Antibody Fv designs against a Lactococcus Ig domain-containing protein

A lysine at the very end of the target sequence marks this site, closing a strand that runs beside a patch of aromatic and aliphatic side chains. The target is an Ig domain-containing protein from Lactococcus, possibly a single domain of it, and the binder is an antibody Fv. Every structure and outcome here was computed, and no binding was measured.

Target sequence: MESLKISLINLSNGLTNSNSHIQYQGYVQNIGWQNPVQDGTIAGTIGNNLRLEALKINLTGNISKYFSISYRAHVENIGWEPFVTDGIISGTVGKGLRIEAIEIQITLK

Starting Fv: VH: QVKLVESGGGVVQPGRSLRLSCEASGFTFSDKGMHWVRQAPGKGLEWVAVIGPDNEFKYYADSVKGRFTISRDNSKNTVFMQMDSLRAEDTAVYYCHRYYLLGDYPEDYWGQGTLVTVSS VL: DIQMTQSPSTLSASVGDRVTITCRASQFGSNLSAWYQQKPGKAPKLLIYKASNLESGVPSRFSGSGSETHFTLTISSLQPDDVATYYCQEHGLVSLTFGQGTKVEIK

The predicted pose of the binder on its target:
Amino acid sequence: MESLKISLINLSNGLTNSNSHIQYQGYVQNIGWQNPVQDGTIAGTIGNNLRLEALKINLTGNISKYFSISYRAHVENIGWEPFVTDGIISGTVGKGLRIEAIEIQITLK
Amino acid sequence: QVKLVESGGGVVQPGRSLRLSCEASGFTFSDKGMHWVRQAPGKGLEWVAVIGPDNEFKYYADSVKGRFTISRDNSKNTVFMQMDSLRAEDTAVYYCHRYYLLGDYPEDYWGQGTLVTVSS
Amino acid sequence: DIQMTQSPSTLSASVGDRVTITCRASQFGSNLSAWYQQKPGKAPKLLIYKASNLESGVPSRFSGSGSETHFTLTISSLQPDDVATYYCQEHGLVSLTFGQGTKVEIK
């Protein structure tokens, strides 16, 4: 995996509004941590053959009052890591191991 | 030890009101969402309502919307359900329920239930 | 919203039989489905969460599988203590949805 986009959709169930965002930040081969991005902006790179090695994800704004976000990475040679929440690192830093897949869930607190 | 205790059930005539209470203990209540789930005699489980960590985030099943009001008092670790304009089809055992199954440690707590009977 | 269709409604089998209960969701779910056991006069008890994870204290003869819209609960060797009603369950963003239930009986 070299890049990803994450968006919130189907926020029709009441409390979510335009002030609700999903923020995420990637650790990229040879670059390190990129600046955080949100709402469908690319984390990682395209066409540079650089690994995405770690990820942080958190909710911001109104949605973060009522929901938690939980996620885990499938890491090269390690497999699935345990679930983490709300901006905790998933993946590895400084080991040259790529993220192969991610699982993301939003649940009511 | 986690405990949910419902109260306030009883026998009432159609059109009347009841208020259910659920007192929680053994976990941090004030930052957690809570549900009401009901079960009519001999029937399946039906979700009724949810409340978020405060009194602003509330959602209801279509069958009770406009008649039932969920609320909470975090200082008393208690969730409430005000049931107005009761109908025969509201006859059920009402369960207070903590639901959070995401992650490696599920939170699935049920009370014993409180019976509401709506009958003339 | 998600609708859950559970089958069969009633299942009668002998002790030691393998039994399978199925549940279909009206929309693509994730691996977040759950299975509950309920005995008369008792609150529901969680058996399986996240489609296939066995809850602590649940006998290993219970297993769950499936993804997307199709989920199964299997009892590898039915025991007398397994006589109960079983519910599948999914969640929406804020709501919970249960199947109509499967009553399991011993012949």

Numbering is sequential along each chain and follows no antibody scheme. Binder residues are marked VH or VL. Each design was compared with the best one up to that point, called the reference.

In the starting model, VH Gly33 and VH Arg98 hydrogen-bonded to the backbone of target Lys109. In CDR-H2, VH Pro53, Asp54 and Phe57 gathered around target Tyr66, with Asp54 forming a hydrogen bond to it. In CDR-H3, VH Tyr100 hydrogen-bonded to target Ser68, and VH Leu102 lay across target Ser70, Gln105 and Thr107. VL Leu32 met target Gln105, and VL Leu93 met target Phe67.

VH F57L left the prediction essentially unchanged. The phenylalanine had rested against target Tyr66, Phe67 and Leu108. Leucine kept the two aromatic neighbors and traded Leu108 for Leu15, while a few contacts shifted elsewhere. Another sizeable hydrophobic side chain could apparently serve here, but it offered no advantage and the starting design remained the reference.

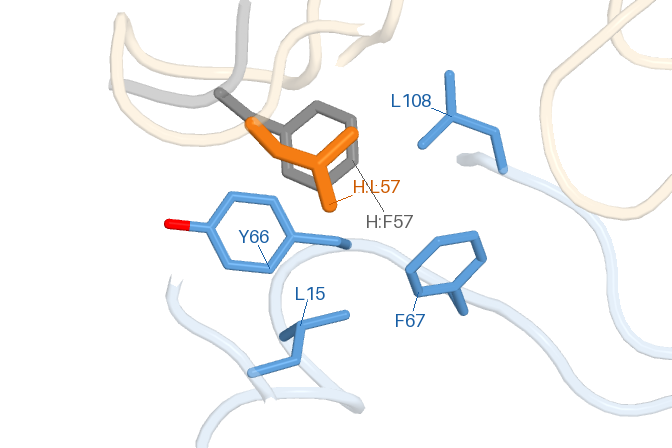
VH F57L beside target Leu15, Tyr66, Phe67 and Leu108, with the old side chain in gray, the new one in orange and target residues in blue. These views use one predicted model apiece and draw its polar contacts as dashes; the text follows the consensus of the predictions, so the two can differ.

VH Y59G + VL L93F gave a large predicted gain and became the reference. In CDR-L3, VL Leu93 had reached only target Phe67, whereas the phenylalanine also engaged Leu11, Ser12, Leu15 and Ile106. A broad nonpolar ring is a natural match for such a mostly hydrophobic patch. VH position 59 only grazed the target as either residue, but nearby VH Phe57 now met target Asn13, and VH Lys58 made a backbone hydrogen bond to it. This comparison alone could not divide the credit between the mutations.

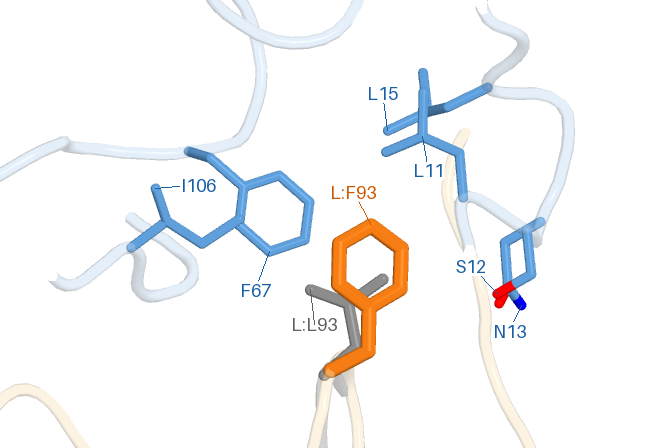
VL L93F with target Leu11, Ser12, Asn13, Leu15, Phe67 and Ile106.

The predicted effect of VH P53V was positive, and the mutation was carried forward. Proline and valine both lay against target Tyr66, and VL His91 lost a contact with target Thr107, so the contacts did not explain the gain. Valine may have let CDR-H2 settle more comfortably while keeping a nonpolar surface against the ring.

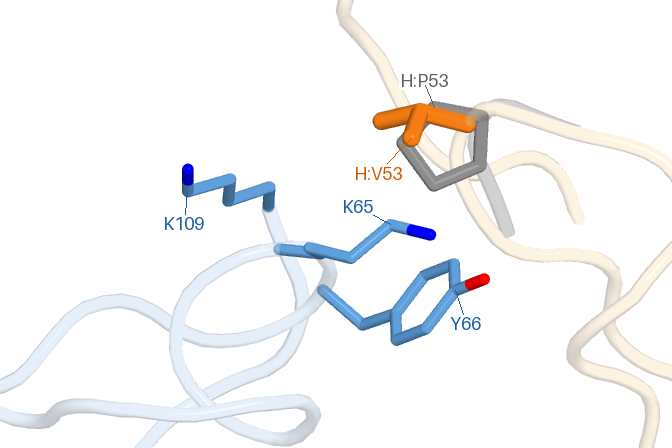
VH P53V near target Lys65, Tyr66 and Lys109.

VL F93P was expected to hurt badly and was dropped. Where the phenylalanine had covered the patch from target Leu11 to Ile106, proline only skimmed Phe67 and Leu108. The adjacent VL Val94 also came away from target Asn13. Proline probably lacked the reach to fill this space, and it may have constrained the loop as well.

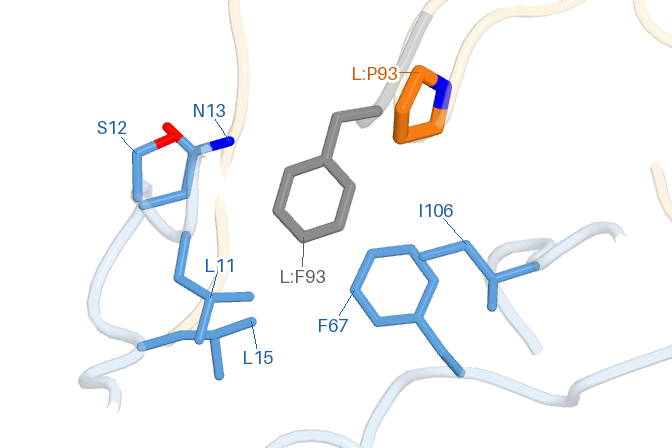
VL F93P with target Leu11, Ser12, Asn13, Leu15, Phe67 and Ile106.

With VL F93V, the predicted loss was again large. Valine retained target Phe67 but none of the ring's other partners, and VL Val94 again left target Asn13. Nonpolar character alone seemed insufficient in a side chain this short, and VL Phe93 stayed.

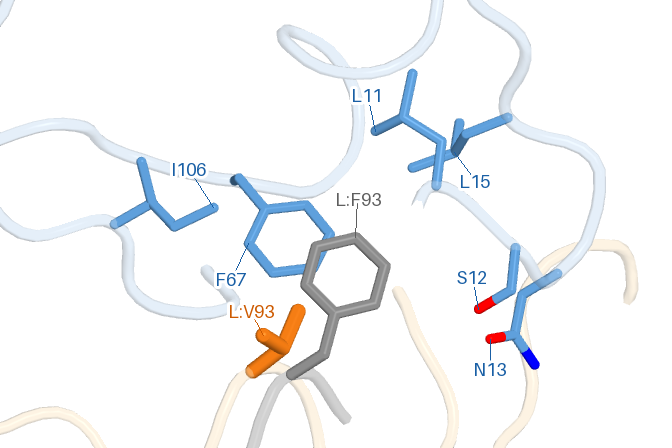
VL F93V facing target Leu11, Ser12, Asn13, Leu15, Phe67 and Ile106.

For VH H35M + VL F93Y, the predicted effect was strongly negative, and the pair was discarded. The complex could not be modelled reliably, so there were no new contacts to read. Tyrosine might have pushed a hydroxyl into the hydrophobic patch. VH His35 had made no consistent target contact, but replacing it might have disturbed the support beneath the binding loops. Either mutation could have been responsible.

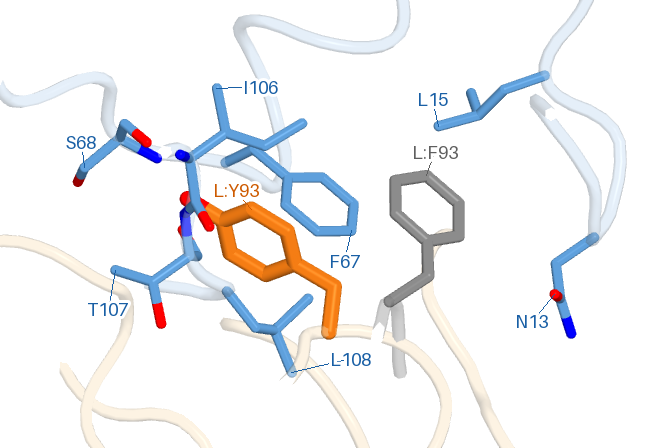
VL F93Y laid onto the reference pose, near target Leu15, Phe67, Ile106 and Leu108.

VH D54E + VH F57H also brought a large predicted loss, with no dependable binding pose, and was not kept. In the reference, VH Asp54 hydrogen-bonded to target Tyr66, while VH Phe57 spanned target Asn13, Leu15, Tyr66, Phe67 and Leu108. A longer acid could have misplaced that bond, and the more polar histidine could have suited the nonpolar surface poorly. Their effects could not be separated.

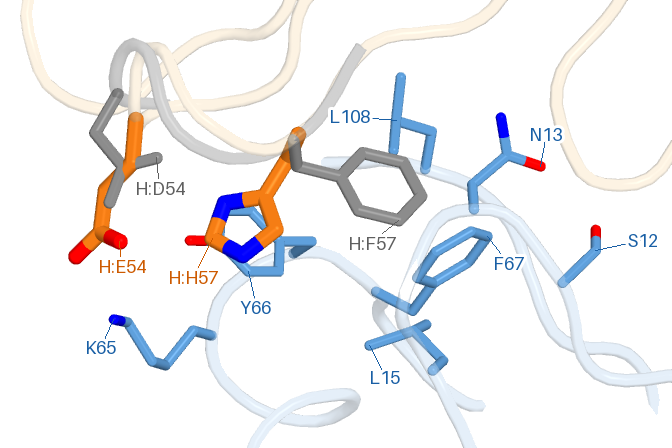
VH D54E + VH F57H laid onto the reference pose, around target Asn13, Leu15, Tyr66, Phe67 and Leu108.

VH G59Y, which restored the starting residue, had a negative predicted effect. Like glycine, the tyrosine made only glancing contact with target Asn13. However, VL Phe93 lost target Leu11 and Ser12, and VL Val94 lost Asn13, although VL Asn31 gained a hydrogen bond to target Gln105. Glycine was retained. It evidently contributed in its own right, perhaps by leaving room for CDR-L3 to approach this target loop.

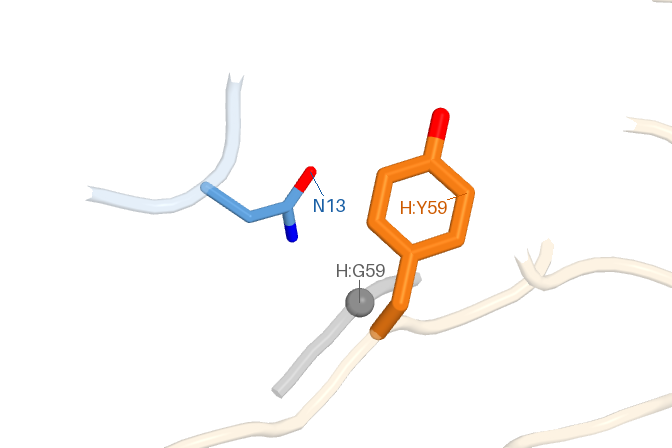
VH G59Y beside target Asn13.

VH G33S + VL L32R was expected to help, and it became the reference. In CDR-H1, serine preserved the glycine's backbone-to-backbone hydrogen bond with target Lys109, added another bond to that residue's backbone, and touched Leu108. In CDR-L1, leucine had by now only brushed target Gln105, whereas arginine lay against it and hydrogen-bonded to the backbone of Ile106. Both mutations thus offered polar groups to the main chain at the target's end, a plausible source of the gain, though neither was tried alone.

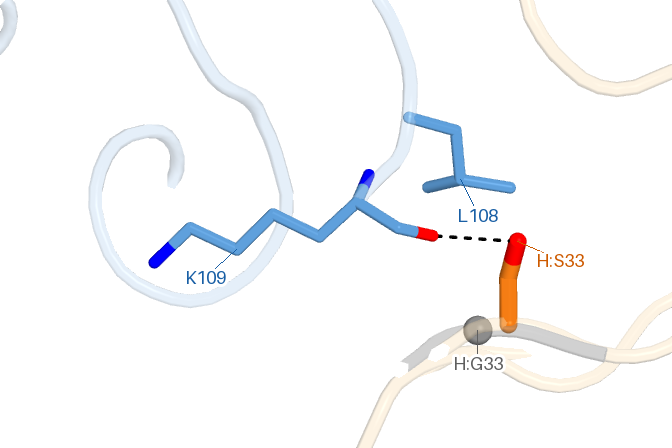
VH G33S with target Leu108 and Lys109.

A large predicted loss followed from VH G52Q + VH E56R, which was set aside. VH Gly52 had scarcely met target Tyr66, and glutamine pressed against both Tyr66 and Leu108. VH position 56 stayed at the fringe of Tyr66 despite its reversed charge. Meanwhile VH Phe57 lost target Leu108, VL Phe93 lost Leu15, and VL Val94 moved from Asn13 to Leu108. The glutamine may have crowded its neighbors, but the arginine could have contributed too.

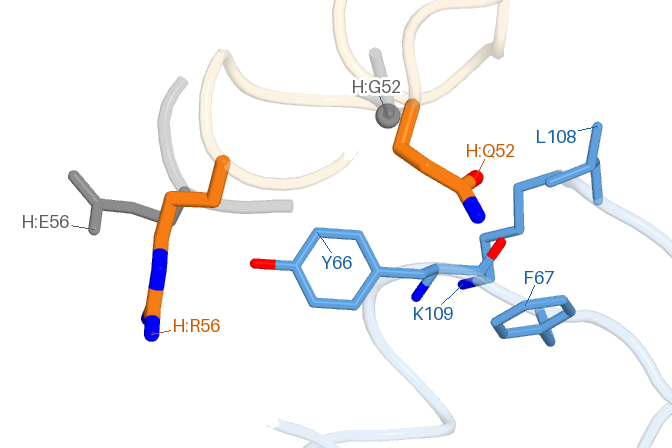
VH G52Q + VH E56R near target Tyr66, Phe67, Leu108 and Lys109.

VH L102M + VL V94L was expected to hurt, and the reference stood. Methionine kept the contact of VH Leu102 with target Thr107 but exchanged Gln105 for Ser70. At VL position 94, leucine met target Leu108 instead of Asn13, and VL Phe93 lost target Leu15. These conservative mutations seemed to rearrange the fit without improving it, and the loss could not be assigned to either.

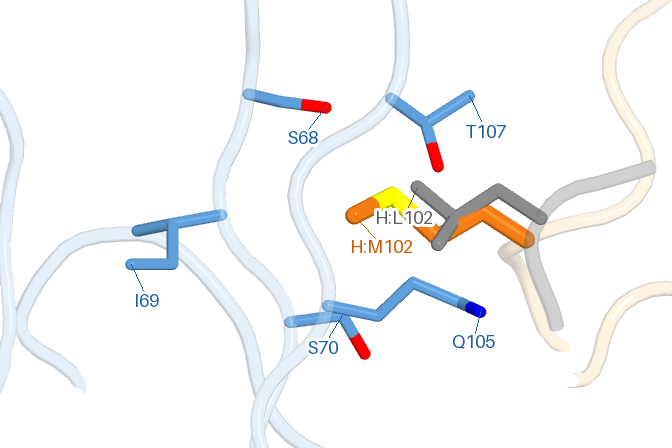
VH L102M over target Ser68, Ile69, Ser70, Gln105 and Thr107.

VH P106I produced a predicted gain and was adopted. Neither residue at this CDR-H3 position made lasting contact with the target. Elsewhere, VH Tyr100 and VH Leu102 settled against target Ser68, Leu102 left Gln105, and VH Val53 reached target Lys109. The benefit was presumably indirect, with the loop seating differently once the proline was gone.

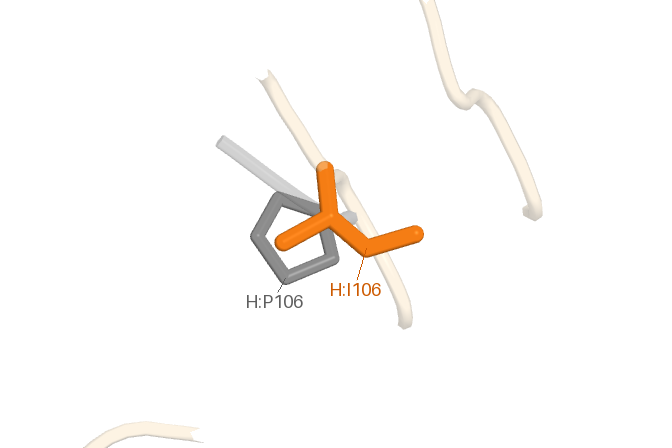
VH P106I, with no target residue close enough to be drawn.

The predicted effect of VL F93G was negative, so phenylalanine was kept. Glycine gave up the ring's contacts with target Leu11, Ser12, Leu15 and Phe67, and VL Val94 shifted from Asn13 to Phe67. VH Leu102 and VL Arg32 also lost contacts. This again suggested that the patch needed filling. The loss was milder than those for proline and valine, but the reference had changed, and the contacts gave no clear reason for the difference.

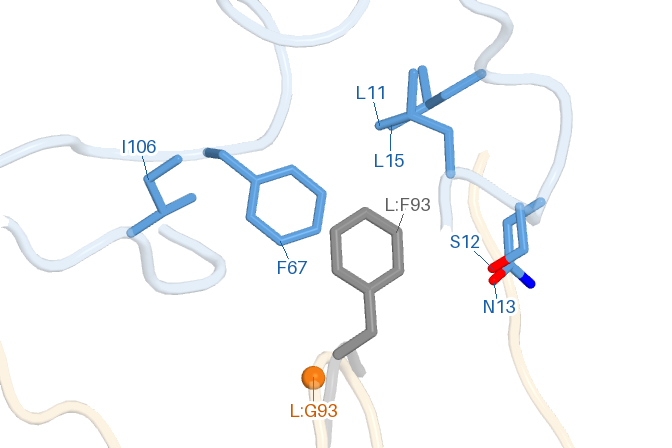
VL F93G with target Leu11, Ser12, Asn13, Leu15, Phe67 and Ile106.

VH F57N led to a large predicted loss and was rejected. Asparagine hydrogen-bonded to the backbone of target Gly14 and still touched Tyr66, but it surrendered Asn13, Leu15, Phe67 and Leu108. The backbone bond from VH Lys58 to target Asn13 also disappeared. Since leucine had been tolerated earlier, the likely requirement here was hydrophobic bulk, which the new hydrogen bond did not replace.

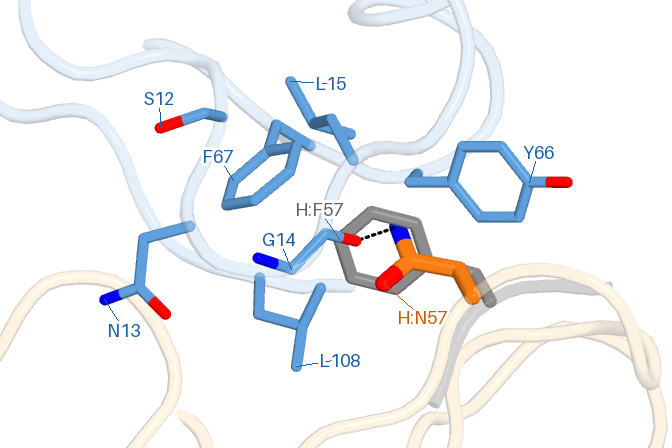
VH F57N among target Asn13, Gly14, Leu15, Tyr66, Phe67 and Leu108.

VH F57K + VH G103Y was expected to hurt severely and was not carried forward. No trustworthy pose emerged. Lysine put a charge where the ring had met nonpolar side chains, and tyrosine added bulk where VH Gly103 had lightly approached target Ser70, Phe83 and Gln105. The result agreed with a hydrophobic preference at VH position 57 but could not confirm it.

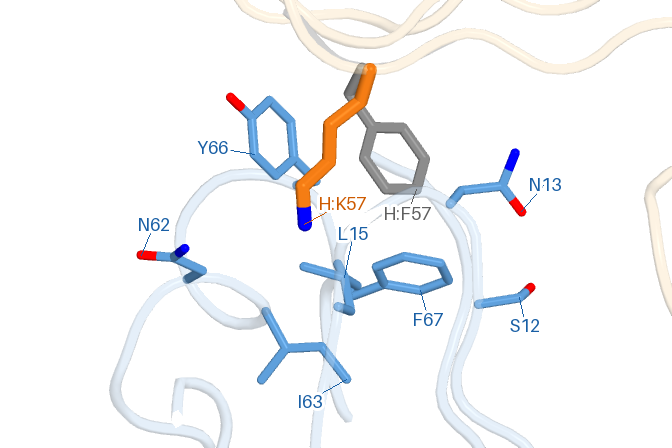
VH F57K laid onto the reference pose, near target Asn13, Leu15, Tyr66 and Phe67.

For VH S33H, the predicted effect was strongly negative, and serine stayed. Histidine touched target Tyr66 and Lys109 and still bonded to the Lys109 backbone, but it lost the backbone-to-backbone bond and the Leu108 contact. The whole pose shifted, and VH Asp54 parted from target Tyr66. New hydrogen bonds from VH Val53 and VL Arg32 did not compensate. The ring was probably too large for a space that had accepted glycine and serine.

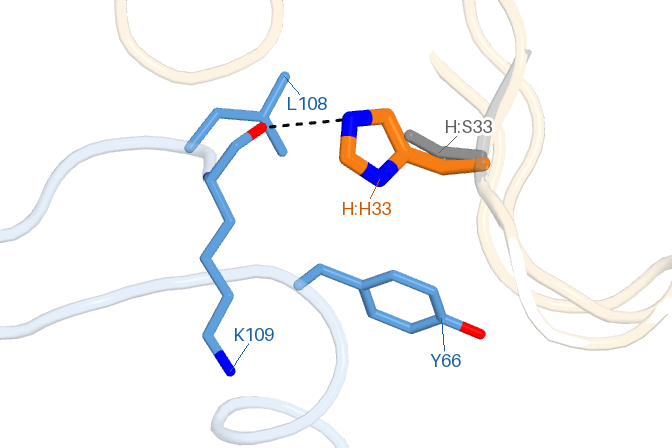
VH S33H with target Tyr66, Leu108 and Lys109, the old binder laid onto the new pose.

VH G52L gave a large predicted loss, leaving the reference in place. The glycine had no stable target contact, while leucine met target Tyr66 and Leu108. In exchange, VH Phe57 lost target Phe67 and Leu108, and VH Val53 lost Lys109. The glutamine design had likewise pulled VH Phe57 off Leu108, which suggested that bulk here, polar or not, interfered with better contacts.

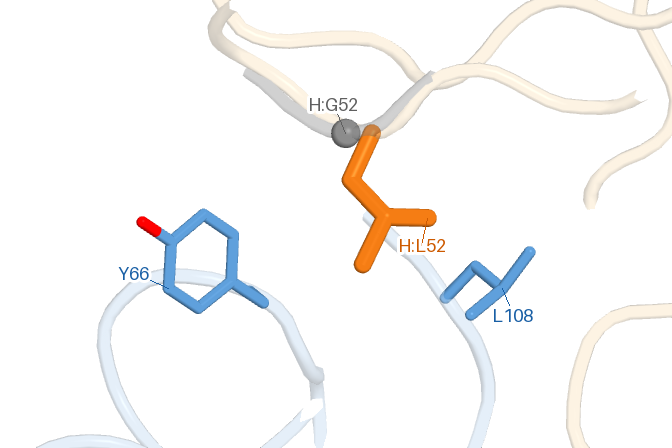
VH G52L against target Tyr66 and Leu108.

The best design overall was the reference established by VH P106I. It carried VH G33S + P53V + Y59G + P106I and VL L32R + L93F, showed a large predicted gain over the start, and had a confidently modelled interface.

Final Fv: VH: QVKLVESGGGVVQPGRSLRLSCEASGFTFSDKSMHWVRQAPGKGLEWVAVIGVDNEFKGYADSVKGRFTISRDNSKNTVFMQMDSLRAEDTAVYYCHRYYLLGDYIEDYWGQGTLVTVSS VL: DIQMTQSPSTLSASVGDRVTITCRASQFGSNRSAWYQQKPGKAPKLLIYKASNLESGVPSRFSGSGSETHFTLTISSLQPDDVATYYCQEHGFVSLTFGQGTKVEIK

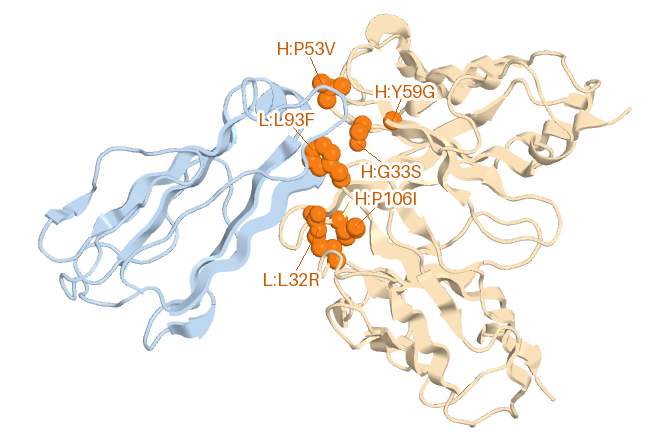
The final complex, with the target in pale blue, the binder in pale orange and the side chains that differ from the start as orange spheres.

The predictions favored hydrophobic cover over target Leu11, Leu15, Tyr66, Phe67 and Leu108. That meant phenylalanine at VL 93 and a large nonpolar residue at VH 57, where phenylalanine was kept and leucine was tolerated. Around this core, the preferred model hydrogen-bonded to the target backbone, through VH Ser33 and VH Arg98 at Lys109, VL Arg32 at Ile106, and VH Lys58 at Asn13. VH Asp54 bonded to target Tyr66, while VH Tyr100 and VH Leu102 covered the strands around target Ser68 and Thr107, although these positions were never varied alone. VL Lys50 remained close to the like charge of target Arg72, an untested possible weakness.

The predictions also favored glycine at VH 52 and 59, a small residue at VH 33, and valine and isoleucine over proline at VH 53 and 106, respectively. They weighed against shrinking VL 93, making VH 57 polar, and adding bulk that gained contacts of its own while displacing those of its neighbors.